# Designing an antibody Fv against a DUF2442 protein

The target is a DUF2442 domain-containing protein from Pseudomonadota: MIKLKSTESKDGYRLLLHFSDNTCGTYDFTPFIEAATEMTTPLSDPPFFSRYFIELGALAWPNGFDLSAESLHRRLQESGGLRNNAEAA

The starting Fv, numbered sequentially along each chain, is: VH: QVQLVQSGAEVKKPGASVKVSCKASGYNFLASAIHWVRQAPGQGLEWMGRILIRLDKAKYAPRLQDRVTMTRDTSTSTVYMELSSLRSEDTAVYYCARFFIEKGISKDVWGQGTTVTVSS VL: DVVMTQSPLSLPVTLGQPASISCKSSQSIDDEDGLTSLNWFQQRPGQSPRRLIYKISKRASGVPDRFSGSGSGTDFTLKISRVEAEDVGVYYCMQRGPDSSTFGQGTRLEIK

A model of the two together, with the target as the first chain:
């Protein structure tokens, strides 16, 4: 089971994601925000976006929006943005 | 207090355009999206589109895409919906709405509605 | 565009009896990424619509527990376990997606 181990902020709506299988990648959340759902619209506010946290291995925000680590991992893998942590150093 | 206050009723002829305003107050306008929903007499609800305020990005219902434009003015906290090439079928009450859920609490707000009548 | 089809369109119910409203979507509603959701709204006579259910099955705050939502894929259901007089109105399902949102036609619930 893939879990999110840590995250760190980048410019804009991007986060560097570190996974339990020792991979990582930078994910751009702009498409989620432009979807403008009731859960993703608040993320358009930069102070609110920065309040992300990890809960039970998933990425979450205080309004209840969450994304599984497996979903994020798959999306990064499909886009070619997933790297081994040793290669990212 | 969160409010959405809409402009007044309009009577139009076929082929004209209408522009309805929706002024927001009492919340962080920039961190929101405003939806437009209309309801023809005796009919159901029809989603027309929404605008994401901070990014100034709108999406429209496909059947209305060629005739509807949504804009906003952040200095007055106001959203506008313009519908062109009006037909009698466009006679409806037009609502703006903010759909918002925080930790299971629905904080949806609807404007009071704007009646648009299209008649020849 | 996603079409939402409700049945029945008219639902006469005896007070205290259960009611069930079906909503079918023309495309699967996948809630995995939080980009798409299925909602239920109630519109009482002369009032603005009110959200009852979000994310298929979650009750909005203040909604009585006699309302429940269920479903997956293309098939969704709103149930009222015991209909009360205040439940009279029109019920709409609504799919909410990244590109558009769509209401069903509405189901008019009446006390017979």
């Amino acid at each position: 089971m893939i879990k999110l181990k840590s995250t760190e902020s980048k410019d804009g709506y991007r986060l560097l994601l570190h996974f339990s299988d020792n991979t990582c990648g930078t994910y751009d959340f702009t498409p989620f925000i432009e979807a403008a759902t009731e859960m993703t619209t608040p993320l358009s506010d930069p102070p609110f976006f920065s309040r992300y946290f990890i809960e039970l291995g998933a990425l979450a925000w205080p309004n209840g929006f969450d994304l599984s680590a497996e979903s994020l991992h798959r999306r990064l893998q499909e886009s070619g943005g997933l790297r081994n942590n040793a290669e990212a150093a | 207090q969160v409010q959405l206050v809409q402009s007044g009723a309009e009577v139009k002829k076929p082929g004209a355009s209408v522009k309805v305003s929706c002024k927001a107050s009492g919340y962080n306008f920039l961190a929101s999206a405003i939806h437009w929903v209309r309801q023809a007499p005796g009919q159901g609800l029809e989603w027309m589109g929404r605008i994401l305020i901070r990014l100034d990005k709108a999406k429209y219902a496909p059947r209305l895409q060629d005739r509807v434009t949504m804009t906003r003015d952040t200095s007055t906290s106001t959203v506008y919906m313009e519908l062109s090439s009006l037909r009698s079928e466009d006679t409806a009450v037009y609502y703006c709405a903010r759909f918002f859920i925080e930790k299971g609490i629905s904080k949806d707000v609807w404007g009071q509605g704007t009646t648009v009548t299209v008649s020849s | 565009d996603v079409v939402m089809t409700q049945s029945p369109l008219s639902l006469p119910v005896t007070l205290g009896q259960p009611a069930s409203i079906s909503c079918k979507s023309s495309q699967s509603i996948d809630d995995e990424d939080g980009l798409t959701s299925l909602n239920w709204f109630q519109q009482r006579p002369g009032q603005s619509p009110r959200r009852l259910i979000y994310k298929i099955s979650k009750r909005a705050s203040g909604v009585p527990d006699r309302f429940s939502g269920s479903g997956s894929g293309t098939d969704f259901t709103l149930k009222i376990s015991r209909v009360e007089a205040e439940d009279v109105g029109v019920y709409y399902c609504m799919q909410r997606g990244p590109d558009s949102s769509t209401f069903g036609q509405g189901t008019r619930l009446e006390i017979k």

Every structure and change in binding below is computed rather than measured.

## 1. Heavy R50M

Against the target, heavy R50M is predicted to make an essentially unchanged binder. In CDR-H2, arginine hydrogen-bonds to the backbone of target E34 and rests against target A36. Methionine keeps only the A36 contact, but heavy K59 picks up the backbone bond, which may compensate. The starting design remains the baseline.

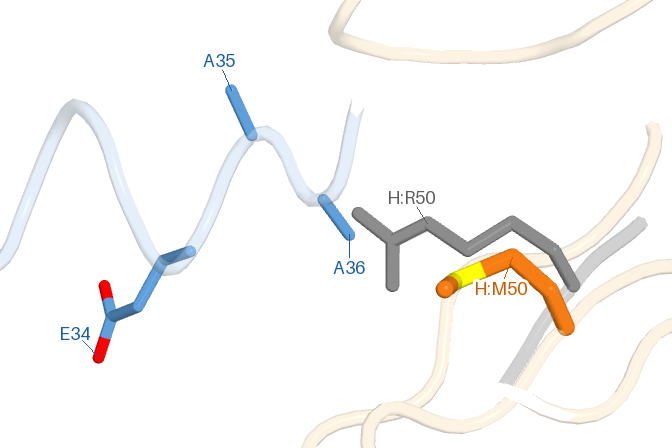
Heavy R50M near target E34, A35 and A36, with the old side chain gray, the new one orange and target residues blue. Throughout, dashed lines are the polar contacts of just the one model drawn; the text goes by what most predictions agree on, which may be fewer bonds.

## 2. Light P98M

For the light P98M mutant, we'd expect binding on par with the baseline's. Either side chain at this CDR-L3 position meets target A35, so the longer one apparently adds little. Heavy A31 loses contact with target D45, and heavy K57 loses its salt bridge to target E34. Proline stays.

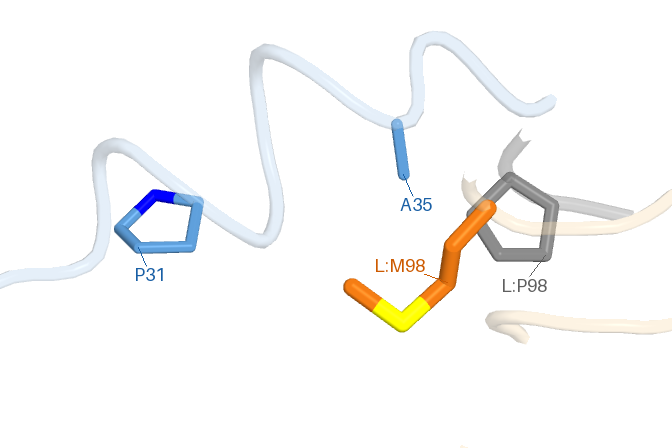
Light P98M beside target P31 and A35.

## 3. Light N39R

The light N39R mutant's modelled grip is about as tight as before. In CDR-L1, asparagine only grazes target E38, whereas arginine forms a salt bridge with it. Light R51 and R96 already pair with that carboxylate, so more positive charge may be redundant. The replacement is not kept.

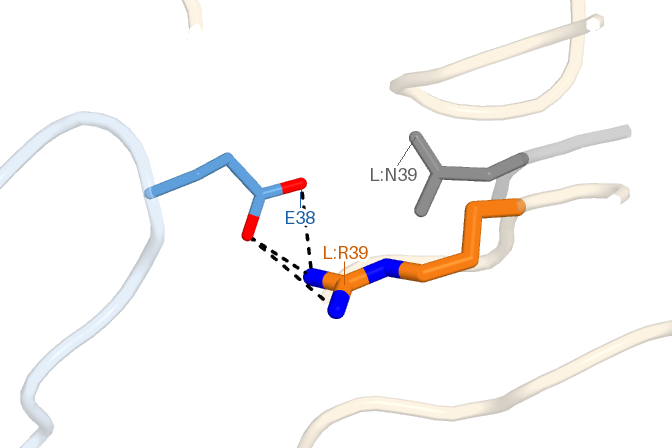
Light N39R beside target E38.

## 4. Heavy R54K

On this prediction, heavy R54K would make binding stronger. The CDR-H2 arginine hydrogen-bonds to the backbone of target S44, pairs with D45 and touches P46, while lysine simply lies against S44. Those local losses do not explain the gain, though a new backbone hydrogen bond between light D33 and target R75 may contribute. This mutant becomes the baseline.

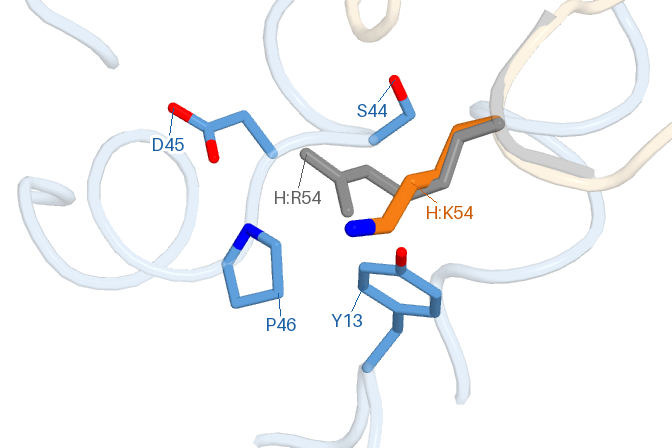
Heavy R54K among target Y13, S44, D45 and P46.

## 5. Heavy A33Y + light P98K

Binding is computed for heavy A33Y + light P98K, and the pair hurts it badly. In the baseline, heavy A33 in CDR-H1 lightly brushes target A36 and T41, as light P98 does target E34 and A35. The mutant cannot be placed reliably on the target, so its contacts are unknown. Tyrosine may be too bulky here, but either replacement could be responsible, and both are dropped.

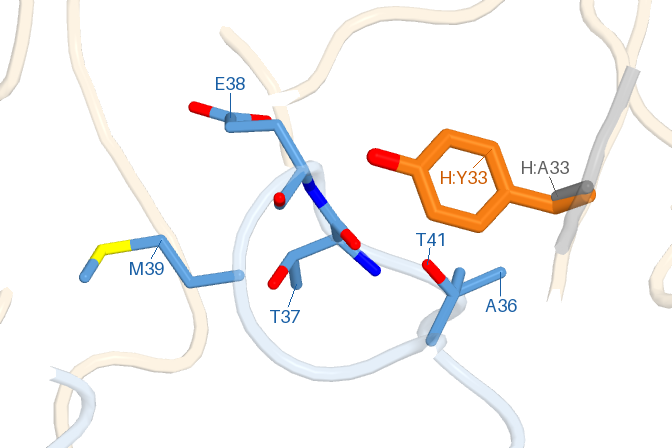
Heavy A33Y, laid onto the earlier design's pose, near target A36, T37, E38, M39 and T41.

## 6. Heavy K54R + heavy F100Y

So here's the deal with heavy K54R + F100Y: it is predicted to bind better. The restored arginine regains its bond to the backbone of target S44 and its salt bridge with D45. In CDR-H3, tyrosine sits against target P42 as phenylalanine did, a common pairing of aromatic ring and proline.

This mutant differs from the start only by heavy F100Y, yet beats a design that already beat the start. Tyrosine therefore accounts for the net gain, although the shared P42 contact does not tell us why. This is the new baseline.

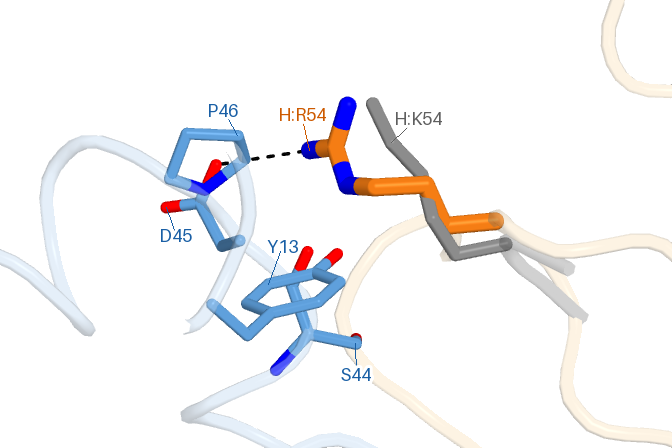
Heavy K54R among target Y13, S44, D45 and P46.

## 7. Heavy A31S

Against the target, heavy A31S makes for a better predicted binder. Alanine and serine in CDR-H1 both just skim target T41, P42, S44 and D45, so local contacts offer no explanation. The benefit may be indirect: light E32 gains a salt bridge with target R74, and light D33 gains contact with target F32 while losing its backbone bond to R75. Serine joins the baseline.

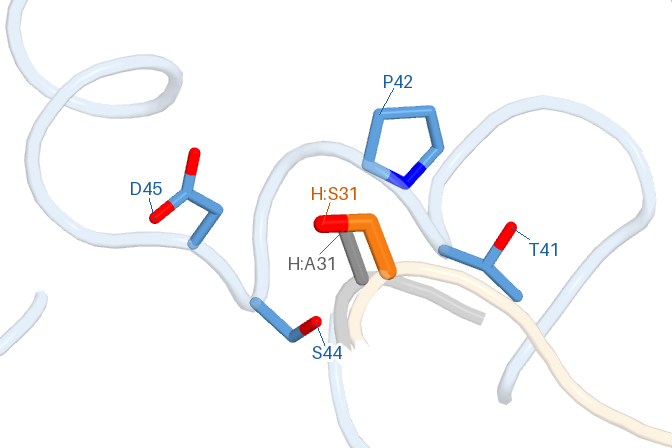
Heavy A31S near target T41, P42, S44 and D45.

## 8. Light D33E

For light D33E, we'd expect weaker binding than the baseline's. The CDR-L1 aspartate nestles against target F32 and L67, hydrogen-bonds to S71 and pairs with R75. Glutamate forms salt bridges with target R74 and R75 but gives up the other contacts, and light E32 loses its own bridge to R74. Since the charge is unchanged, the shorter side chain probably fits better. Aspartate stays.

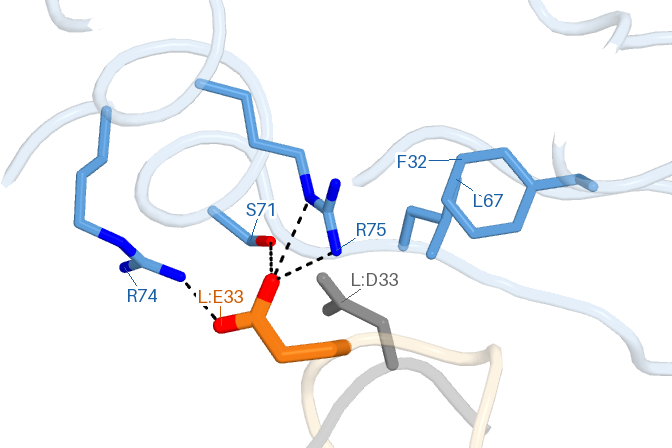
Light D33E among target F32, L67, S71, R74 and R75.

## 9. Heavy A33Y + heavy K103H

With heavy A33Y + K103H, the predicted grip is far looser than before. In the baseline, heavy A33 lies at the edge of target A36 and T41, and heavy K103 in CDR-H3 bonds backbone to backbone with target N63. No dependable pose emerges for the mutant. Both mutants carrying heavy A33Y fare this way, which suggests crowding, but neither isolates it. The baseline stands.

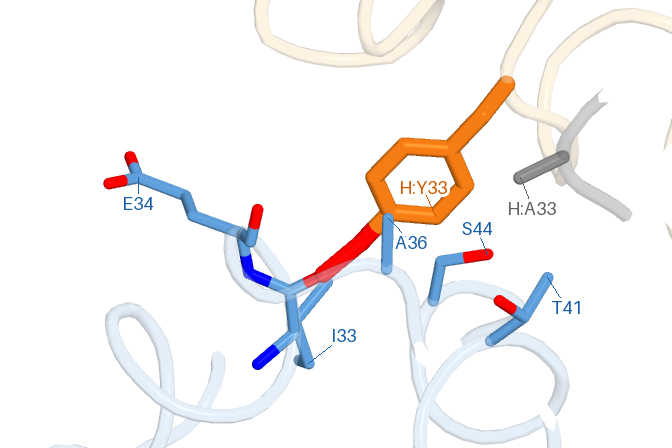
Heavy A33Y near target I33, E34, A36, T41 and S44.

## 10. Heavy L52R + light L35I

On this prediction, heavy L52R + light L35I would make binding much weaker. Heavy L52 in CDR-H2 covers target I33, A36 and T41, while light L35 in CDR-L1 leans on target F32. The mutant's placement is too uncertain to assign contacts. Putting a charge on a largely nonpolar patch is a plausible cause, though isoleucine's different branching could also matter. Both leucines stay.

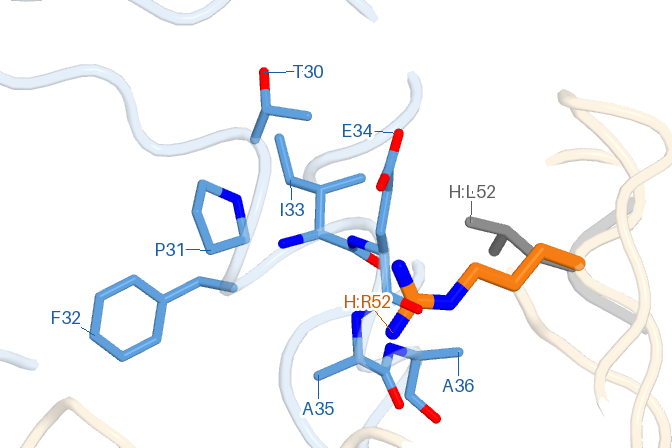
Heavy L52R, laid onto the earlier design's pose, beside target T30 through A36.

## 11. Heavy K57Y + light R96K

Binding is modelled for heavy K57Y + light R96K, and it suffers greatly. In CDR-H2, tyrosine still touches target E34 but cannot keep lysine's salt bridge. In CDR-L3, arginine contacts target T37 and pairs with E38, whereas lysine merely touches E38. Light E32 and D33 also lose their bridges to target R74 and R75. Lost charge pairing probably explains the drop, but we cannot divide the blame. Neither replacement is kept.

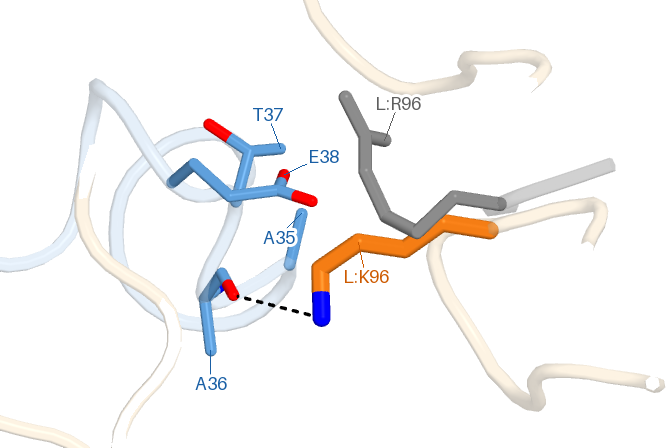
Light R96K near target A35, A36, T37 and E38.

## 12. Heavy Y100F

Here's the deal with heavy Y100F: it is expected to bind far worse. Without its hydroxyl, the ring loses contact with target P42 and only grazes E38. Nearby, heavy I101 loses its backbone hydrogen bond with target E38, and heavy E102 loses contact with target N63. Tyrosine may thus help seat CDR-H3 as a whole, and it stays.

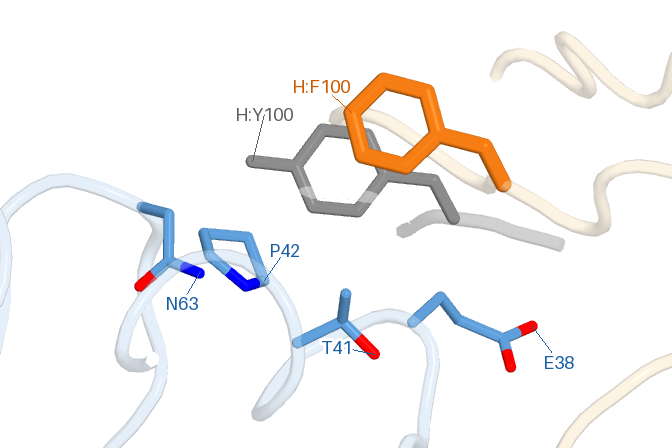
Heavy Y100F among target E38, T41, P42 and N63.

## 13. Light R96E

Against the target, light R96E makes for a much worse predicted binder. Glutamate preserves the contact with target T37, but the salt bridge to E38 gives way to neighboring negative charges, which likely repel. A new hydrogen bond from heavy S31 to target D45 evidently does not compensate. The baseline is unchanged.

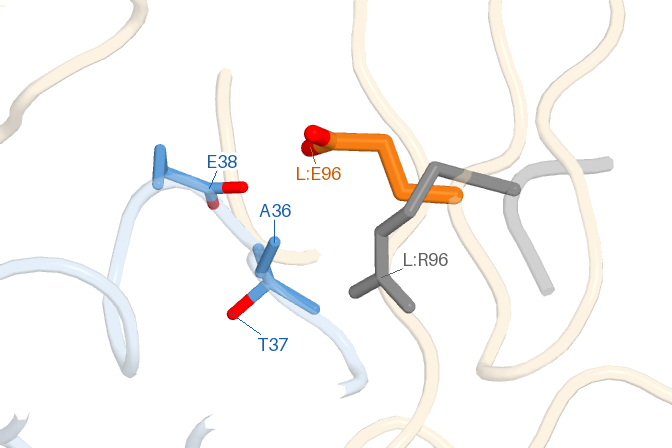
Light R96E beside target A36, T37 and E38.

## 14. Light R96Q

For light R96Q, we'd expect binding to fall below the baseline's. Glutamine keeps contact with target T37 and hydrogen-bonds to the backbone of A36, but forms no salt bridge with E38. The penalty is milder than glutamate's, consistent with removing an attraction without adding a repulsion. Arginine stays.

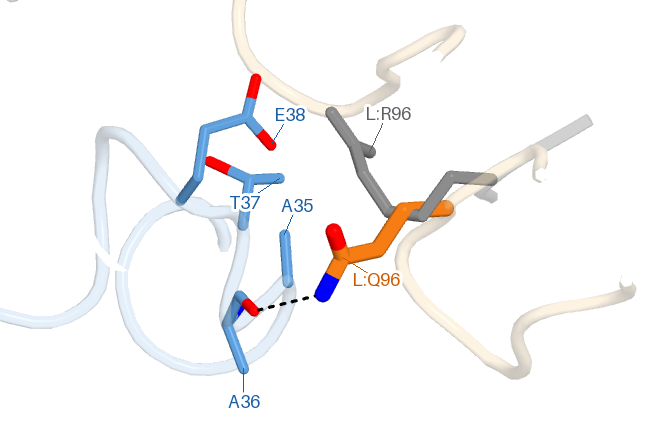
Light R96Q near target A35, A36, T37 and E38.

## 15. Heavy Y100F + light R96Q

The computed grip of heavy Y100F + light R96Q is far looser than the baseline's. Glutamine again trades the salt bridge with target E38 for a backbone bond to A36. Phenylalanine retains its contact with target P42 this time, so that contact alone appears insufficient. Each replacement is unfavorable separately, and the pair is discarded too.

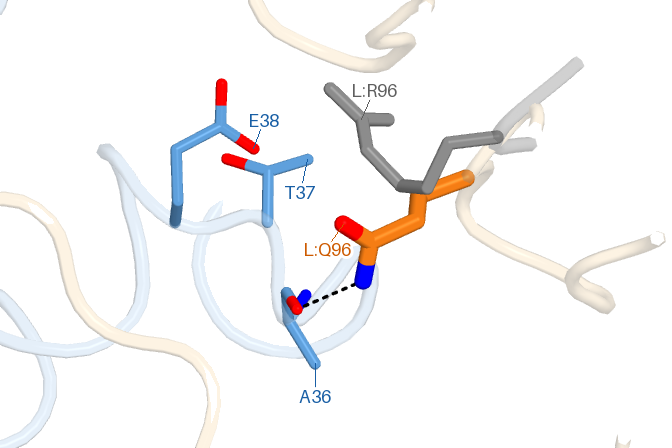
Light R96Q beside target A36, T37 and E38.

## The final design and what the predictions favor

The best design carries heavy A31S + F100Y and is predicted to bind far better than the start, with a confidently modelled interface: VH: QVQLVQSGAEVKKPGASVKVSCKASGYNFLSSAIHWVRQAPGQGLEWMGRILIRLDKAKYAPRLQDRVTMTRDTSTSTVYMELSSLRSEDTAVYYCARFYIEKGISKDVWGQGTTVTVSS VL: DVVMTQSPLSLPVTLGQPASISCKSSQSIDDEDGLTSLNWFQQRPGQSPRRLIYKISKRASGVPDRFSGSGSGTDFTLKISRVEAEDVGVYYCMQRGPDSSTFGQGTRLEIK

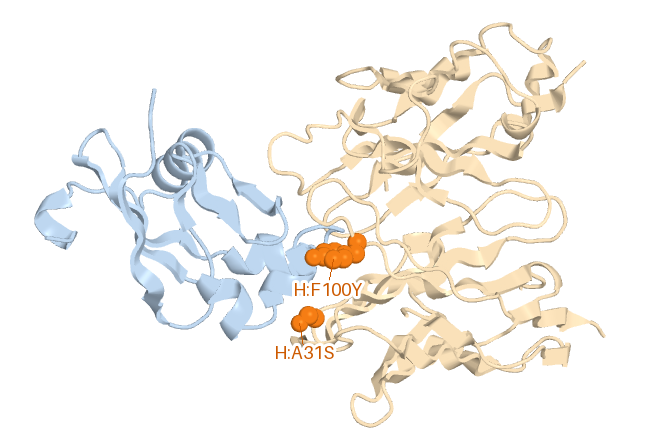
The final complex, with the target pale blue, the binder pale orange and side chains that differ from the start as orange spheres.

On the heavy chain, the predictions favor tyrosine at 100 against target P42, with heavy I101 and K103 making backbone bonds to target E38 and N63. They also favor serine at 31, for reasons that remain unclear. The best design keeps nonpolar heavy L52 over target I33, A36 and T41, and positive heavy K57 beside target E34, though neither is varied alone. Heavy 54 accepts arginine or lysine, with lysine preferred in the starting background.

On the light chain, they favor arginine at 96, paired with target E38 alongside light R51, and a short acidic side chain at 33 for target S71 and R75. In the same modelled interface, light E32 meets target R74 and light L35 covers target F32.

The predictions argue against neutralizing or reversing the charge at light 96, lengthening light D33, or removing the hydroxyl of heavy Y100. More tentatively, they warn against bulk at heavy 33 and charge at heavy 52. Methionine at heavy 50 or light 98, or arginine at light 39, brings no predicted gain.